Sequence edits in a minibinder against endoribonuclease YbeY

The target was endoribonuclease YbeY from Planctomycetota.

Target sequence: MNIEIANRQKALRWRSDVIRRTLEAALEAEGRDADLSVALVGNEEMAALNERFLGRSGPTDVLAFPYGDEGGLVSGEIVVNAELALRQAEGRGHSATDELLLYLVHGALHLLGYDDRAPAGRRRMRERERQVLSGLGRKVESRRPRGGEGSAGRG

Starting binder: MSSERLRRLLEEFVETGDLSKGPAAEAVRDIPEDFSEEDRELVARAERLFEEQKARGEKFPVYASR

A model of the two together, with the target as the first chain:
């Protein structure tokens, strides 16, 4: 498994061994090998990427670029927003590092073929995210989706 | 990603127009130190093709947002 990390931000301190171990755990849980590029960015760079590739304004938490799956080797790039991780972890029961790792696992699961557009698929991704992170001794809170979910949570 | 793998992705994109390889043109925002002038010309060609496809409304495979 090959994981190359490029840091392009100053908001959040990070450890390469933690990132590598997290991504390795996600891929191993699916029985897959990978060649991944990881980029840690801030809001400004993420907003530029989000607009360029998806035509959306503003930053987001993660972008994942699938480059193929040749001979069982998953190839791609995962770009994560460390500034947003710091901000979103405020008021949650986990650290900014845990939030960043959640973005990384989410991106990896997309490269592994997970899809979160439908509620059932979204539930499967969240379950797998929790399994991977709990296996590393990290407890992450289930979080409310950004915007658009005002009708959920009755009961 | 290795420099060799990035070069192969760019070559494939330029040669075939395979949209799954188009985003690799933006990965060279951190051009590998071992990229030659010939490789940098490949990057420039890939970037031009990417912009042309984008201007035509092509959609690149990319996943976003939790």
């Amino acid at each position: 498994m090959n994981i190359e990390i490029a840091n392009r931000q100053k908001a959040l301190r990070w450890r390469s061994d933690v990132i590598r171990r997290t991504l390795e755990a996600a891929l191993e849980a699916e029985g897959r090998d990978a060649d991944l590029s990881v980029a840690l960015v801030g809001n400004e760079e993420m907003a530029a990427l989000n607009e360029r590739f998806l035509g959306r304004s503003g930053p987001t938490d993660v972008l994942a670029f699938p480059y193929g799956d040749e001979g069982g080797l998953v190839s791609g790039e995962i770009v994560v927003n460390a500034e947003l991780a710091l901000r979103q972890a405020e008021g949650r029961g986990h650290s900014a590092t845990d939030e960043l790792l959640l973005y990384l696992v989410h991106g990896a699961l997309h490269l592994l073929g997970y899809d979160d557009r439908a509620p059932a698929g979204r539930r499967r991704m969240r379950e797998r995210e929790r399994q991977v992170l709990s296996g590393l001794g990290r407890k992450v809170e289930s979080r409310r989706p950004r915007g658009g979910e005002g009708s959920a949570g009755r009961g | 990603m290795s420099s060799e793998r990035l070069r192969r992705l760019l070559e494939e994109f330029v040669e075939t127009g395979d949209l799954s390889k188009g985003p690799a043109a933006e990965a060279v925002r951190d051009i590998p130190e071992d990229f030659s002038e010939e490789d940098r010309e490949l990057v420039a060609r890939a970037e031009r093709l990417f912009e042309e496809q984008k201007a035509r409304g092509e959609k690149f495979p990319v996943y976003a947002s939790r």

All structures and binding outcomes here were predicted computationally, and none was measured in an experiment.

Design 1. The binder was edited from M to S at position 1, its N-terminus, and F to W at position 50, in helix 3. It ranked lower than the starting sequence, the first reference. M1 had hydrogen bonded through its backbone to target E4 and lain against target Y67, whereas serine made no lasting contact. W50 kept the phenylalanine's contact with target F53 but lost that with R52. Either loss may have mattered.

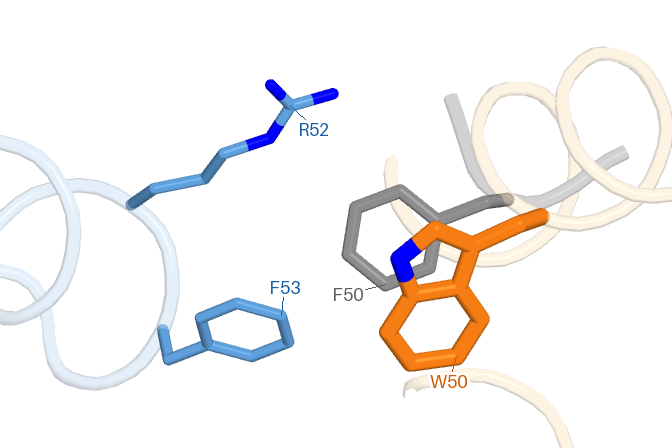
F to W at position 50 near target R52 and F53, with the old side chain gray, the new one orange and target residues blue. Here and below, any dashes link polar atoms that lie close in one sampled model; the description keeps to bonds found in a majority of the models.

Design 2. The edits were P to L at position 23 and D to E at position 30, both in helix 2, and R to E at position 45, in helix 3. Computed binding went down. L23 added target Y67 to the proline's contacts with F53 and F65, but E30 lost the aspartate's salt bridge to target R8 despite carrying the same charge. Position 45 had no persistent target contact in either form.

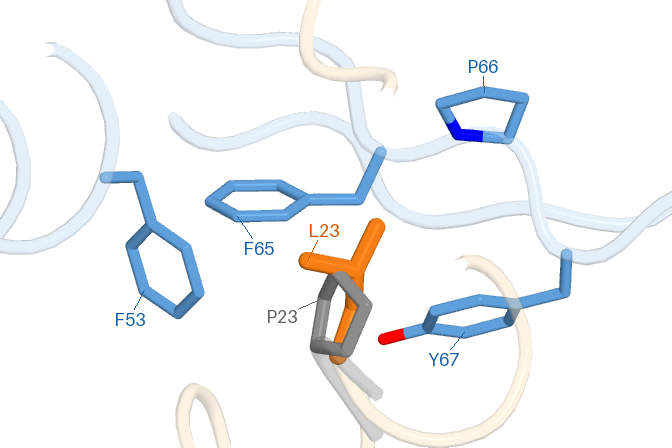
P to L at position 23, with target F53, F65, P66 and Y67.

Design 3. Helix 2 was edited from A to L at position 25 and E to S at position 26. This design came out ahead in the prediction and became the reference. L25 only grazed target R52 and F53. S26 gave up the glutamate's salt bridge to R52, stayed against F53 and hydrogen bonded to target E77. A small neutral hydroxyl plausibly suited a site bordered by an aromatic ring and an acid.

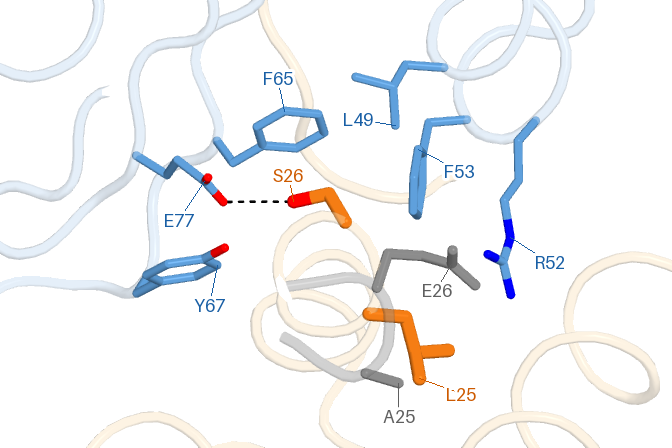
E to S at position 26 and A to L at position 25, with target R52, F53 and E77.

Design 4. S to K at position 2, near the N-terminus, was combined with P to Q at position 61, in the C-terminal tail. The design ranked lower. K2 lost the serine's backbone hydrogen bond to target E4, while Q61 rested on target P66 as the proline had. Binder M1 and P23 also lost contact with target S37 and F53, respectively, suggesting a loosening beyond the edited sites.

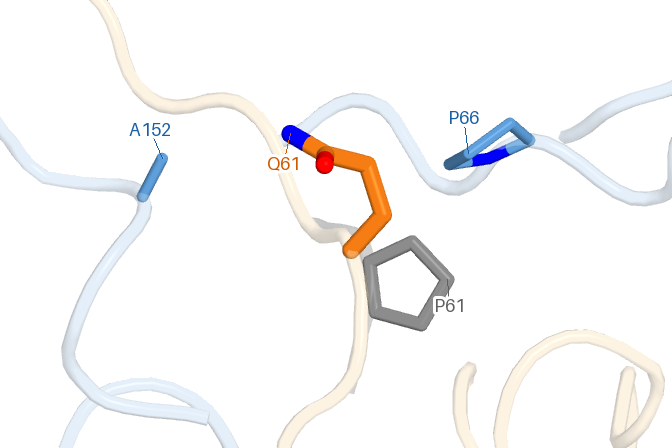
P to Q at position 61, with target P66 and A152.

Design 5. With L to Q at position 9, in helix 1, and K to R at position 54, in helix 3, computed binding fell sharply. Q9 still lay against target Y67 and added a hydrogen bond to its backbone, but offered the ring a more polar surface. R54 lost the lysine's hydrogen bond to the backbone of target R52. Binder S2 and R5 also lost hydrogen bonds, to target E4 and D35.

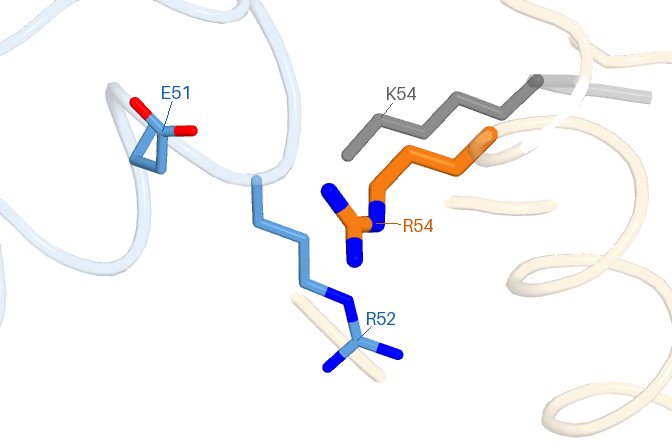
K to R at position 54, with target E51 and R52.

Design 6. The edits were M to G at position 1, P to V at position 23 and, in the tail, A to V at position 64. The design came out behind in the prediction. G1 lost the methionine's contacts with target E4, S37 and Y67, and V23 touched target F65 and Y67 but no longer F53. V64 sat against target L54, T60 and L63, more closely than alanine had, which apparently did not offset the losses.

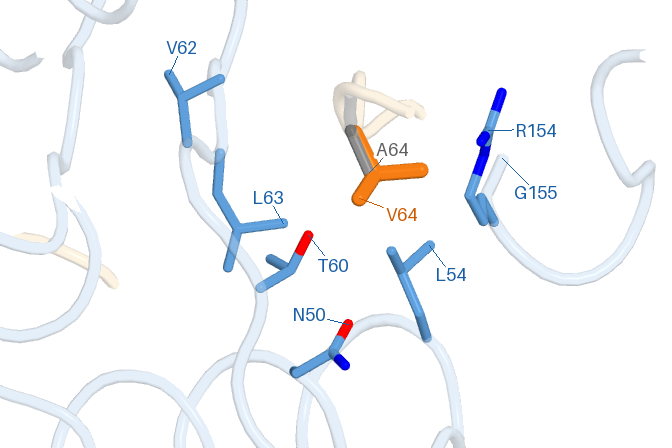
A to V at position 64, with target L54, T60 and L63.

Design 7. The tail was edited from Y to W at position 63 and R to Y at position 66. The ranking was essentially unchanged, and the reference was kept. W63 preserved the main-chain hydrogen bond to target A64 and the contact with H110, exchanging side contacts at A64 and P66 for D115 and R117. Y66 removed a positive charge near target R126 and R143 but made only glancing contacts.

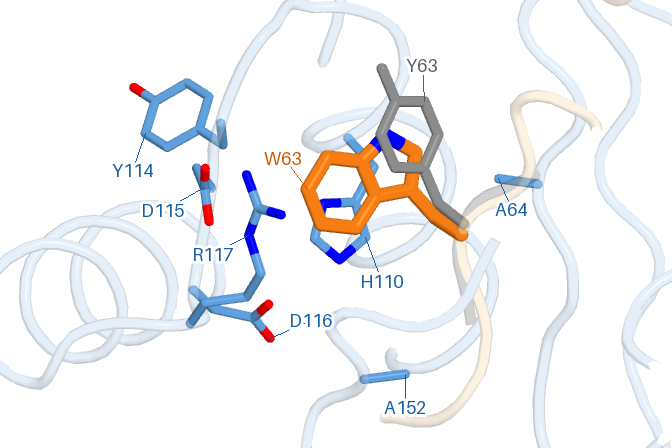
Y to W at position 63, with target A64, H110, D115 and R117.

Design 8. A to E at position 24, in helix 2, was combined with A to I at position 64 and R to A at position 66. The design ranked far lower and could not be placed reliably on the target, so its contacts were unknown. A24 had sat against target Y67, and binder A64 close to target L54 and L63. A charge at the first site or bulk at the second may have fitted poorly.

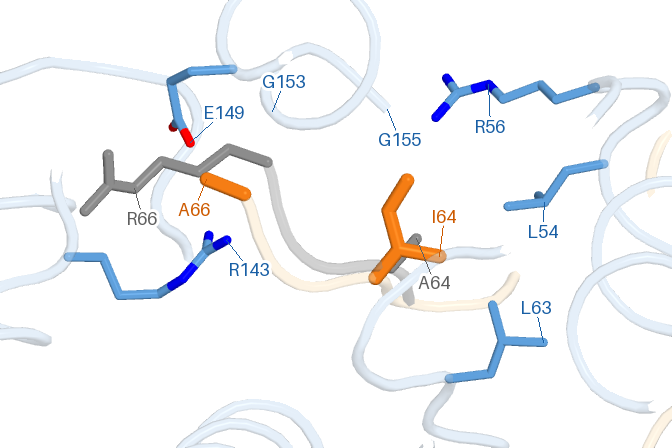
R to A at position 66 and A to I at position 64, with target L54, L63 and R143.

Design 9. The edits were P to L at position 23, Y to E at position 63 and R to S at position 66. Computed binding went up, making this the reference. L23 spread over target F53, F65, P66 and Y67, and E63 kept the main-chain bond to target A64. S66 replaced an arginine near positive target residues and hydrogen bonded to target D116 through backbone and side chain. L23 had also appeared in the lower-ranked design 2, so the accompanying edits probably mattered.

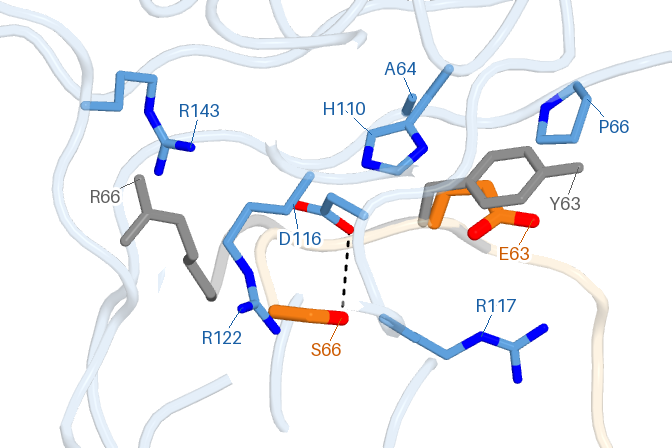
R to S at position 66 and Y to E at position 63, with target A64, H110, D116 and R117.

Design 10. The binder received L to K at position 23, E to H at position 51, in helix 3, and S to P at position 65, in the tail. It fell far behind in the prediction, with no dependable bound structure. Lysine may have disrupted the aromatic patch that L23 covered, and proline could not donate hydrogen bonds as S65 could to its target partners, D61 and R143. E51 had only brushed target R52.

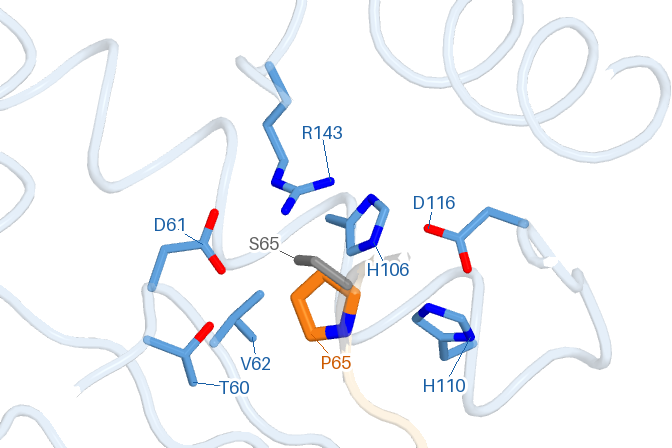
S to P at position 65, with target D61 and R143.

Design 11. D to L at position 30 was paired with E to K at position 63. The design ranked higher and replaced the reference. D30 had formed a salt bridge with target R8 but also lain near the like-charged E77. Leucine removed that likely repulsion and made nonpolar contact with target A6, R8 and A39. K63 kept the main-chain bond to target A64 and the contact with H110, and also reached P66. Both edits may have contributed.

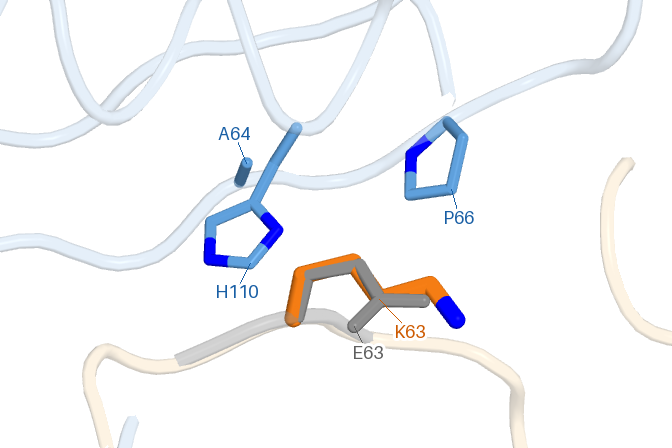
E to K at position 63, with target A64, P66 and H110.

Design 12. The edits were L to G at position 9, S to L at position 26 and S to L at position 66. Computed binding dropped steeply. G9 lost the contact with target Y67, as did binder S20 and K21. L26 lost the hydrogen bond to target E77, and L66 moved from target D116 toward L102, Y103 and H106. The new hydrophobic contacts apparently could not replace these anchors.

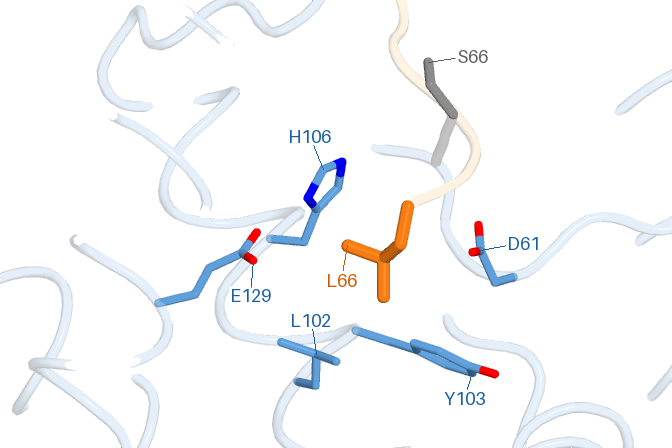
S to L at position 66, with the old binder overlaid on the new pose beside target L102, Y103 and H106.

Design 13. K to I at position 63 and A to G at position 64 left computed binding about level, and the reference stood. I63 reproduced the lysine's contacts with target A64, P66 and H110, suggesting that the charge was dispensable. Position 64 remained only lightly engaged. Binder S65 gained a backbone hydrogen bond to target R56, while S66 lost one to target D116.

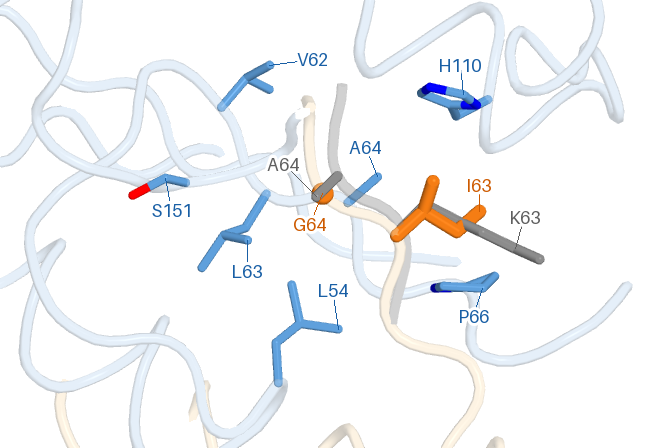
K to I at position 63 and A to G at position 64, with target A64, P66 and H110.

Design 14. The edits were F to V at position 50 and, in the tail, V to A at position 62. The design ranked much lower. V50 no longer reached target R52 or F53. A62 kept target L54 and F65 but lost F53 and L63. Shortening both side chains probably left the hydrophobic surface around F53 underfilled.

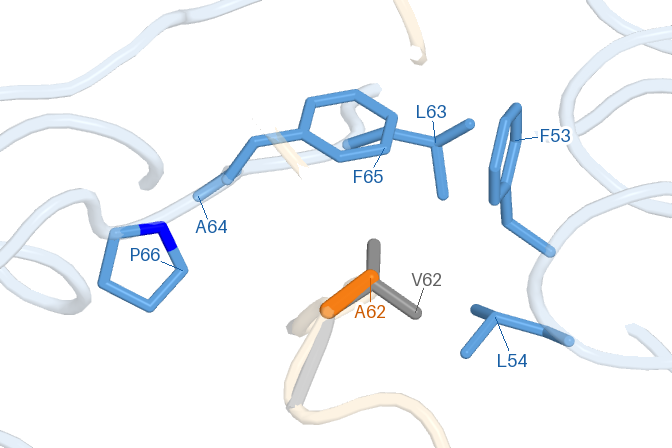
V to A at position 62, with target F53, L54, L63 and F65.

Design 15. The tail received P to H at position 61, K to W at position 63 and S to Q at position 65. It came out behind in the prediction. H61 touched target A152, and W63 shifted from target P66 toward D115 and R117. Q65 replaced the serine's hydrogen bonds to target D61 and R143 with simple contacts and a backbone bond to T60. As W63 had been tolerated in design 7, the other edits were the likelier cause.

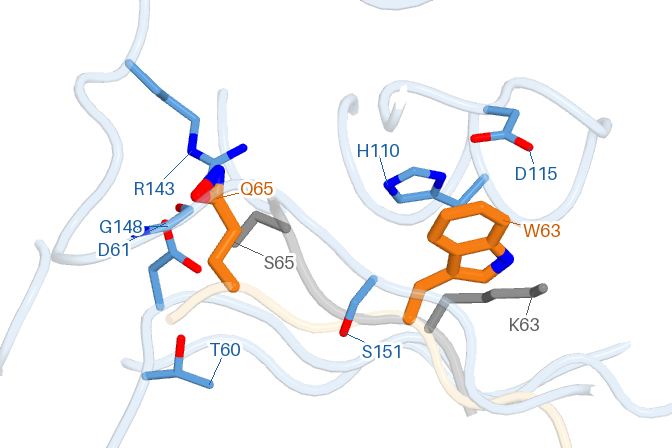
K to W at position 63 and S to Q at position 65, with target D61, H110, D115 and R143.

Design 16. R to Y at position 29, in helix 2, was combined with F to I at position 50 and S to R at position 66. Computed binding went down by a wide margin. Y29 stayed against target L49 but lost the arginine's salt bridges to E45 and E77. I50 scarcely reached target F53, and R66 placed a positive charge near target R122. Each change was a plausible liability.

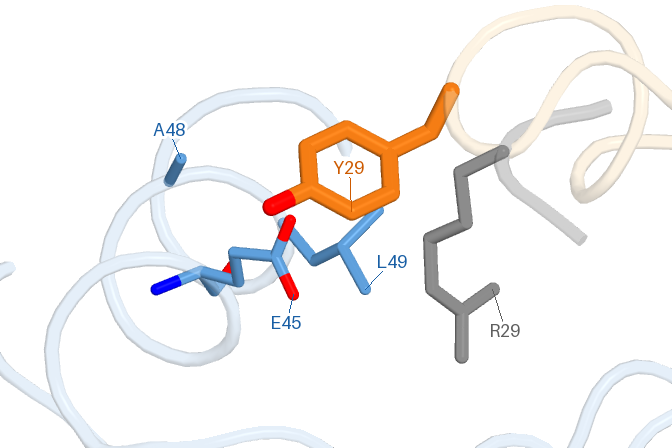
R to Y at position 29, with the old binder overlaid on the new pose beside target E45, A48 and L49.

Design 17. The edits were L to Y at position 23, L to F at position 25 and K to S at position 63. The design ranked far lower. Y23 and S63 both lost contact with target P66, and F25 made no stable contact. Binder S20 and K21 lost their hydrogen bonds to the backbone of target Y67, suggesting that the larger rings had shifted helix 2.

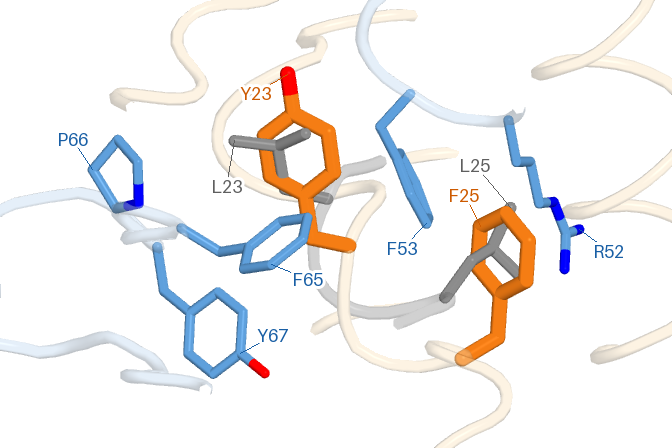
L to Y at position 23 and L to F at position 25, with target F53, F65, P66 and Y67.

Design 18. With R to K at position 5, in helix 1, and S to W at position 26, the design finished far behind in the prediction. K5 kept the salt bridge to target D35 but lost the hydrogen bond to S75. W26 retained the serine's partners and added target A39, L49, Y67 and V79. However, binder R29 lost its contacts with target R8, L49 and E77, so the bulky ring may have displaced it.

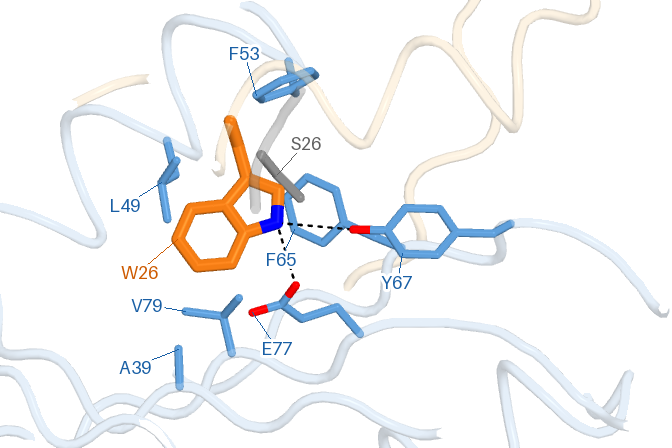
S to W at position 26, with target L49, F53, F65, Y67, E77 and V79.

Design 19. L to P at position 23 and S to R at position 66 restored the starting residues there. Computed binding fell markedly. P23 made a backbone hydrogen bond to target Y67 but covered only F65 of the leucine's patch. R66 kept the backbone bond to target D116, lost the side-chain bond and sat near target R122 and R126, where repulsion was likely.

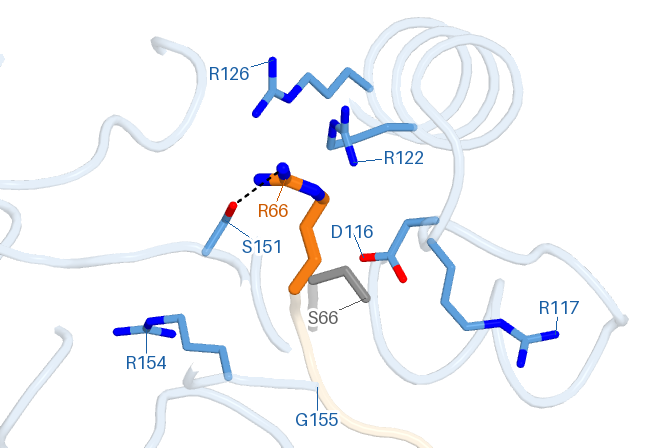
S to R at position 66, with target D116, R117, R122 and R126.

The best was design 11, which ranked far higher than the start and had a confidently predicted interface. It carried L23, L25, S26, L30, K63 and S66.

Final binder: MSSERLRRLLEEFVETGDLSKGLALSAVRLIPEDFSEEDRELVARAERLFEEQKARGEKFPVKASS

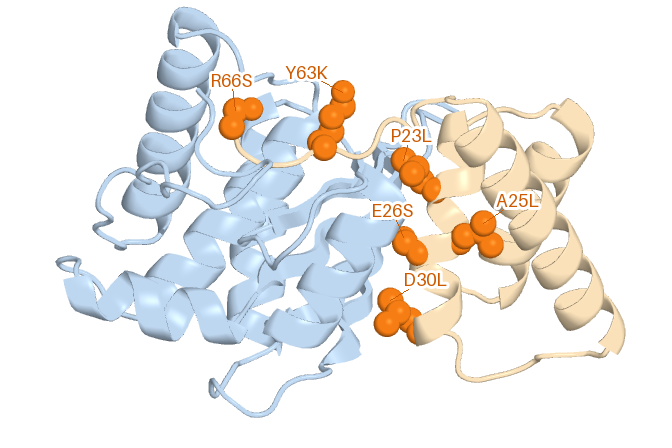
The final complex, with the target pale blue, the binder pale orange and side chains differing from the start as orange spheres.

Because edits always came in groups, preferences at single positions remained inferences. The predictions favored hydrophobic coverage of target F53, F65 and Y67 by binder M1, L9, L23, A24, F50 and V62, with L30 against target A6 and A39. Around this core they favored arginines at binder position 5, for target D35 and S75, and position 29, for target E45 and E77. Small hydroxyl side chains suited position 26, facing target E77, and positions 65 and 66, facing target D61, R143 and D116. Position 63 bonded to target A64 through its main chain and accepted varied side chains.

The changes to avoid, by these predictions, were smaller side chains at binder positions 1, 9, 50 and 62, charges at 23 and 24, bulk at 26, proline at 65, and a positive charge at 66 beside the target's arginines.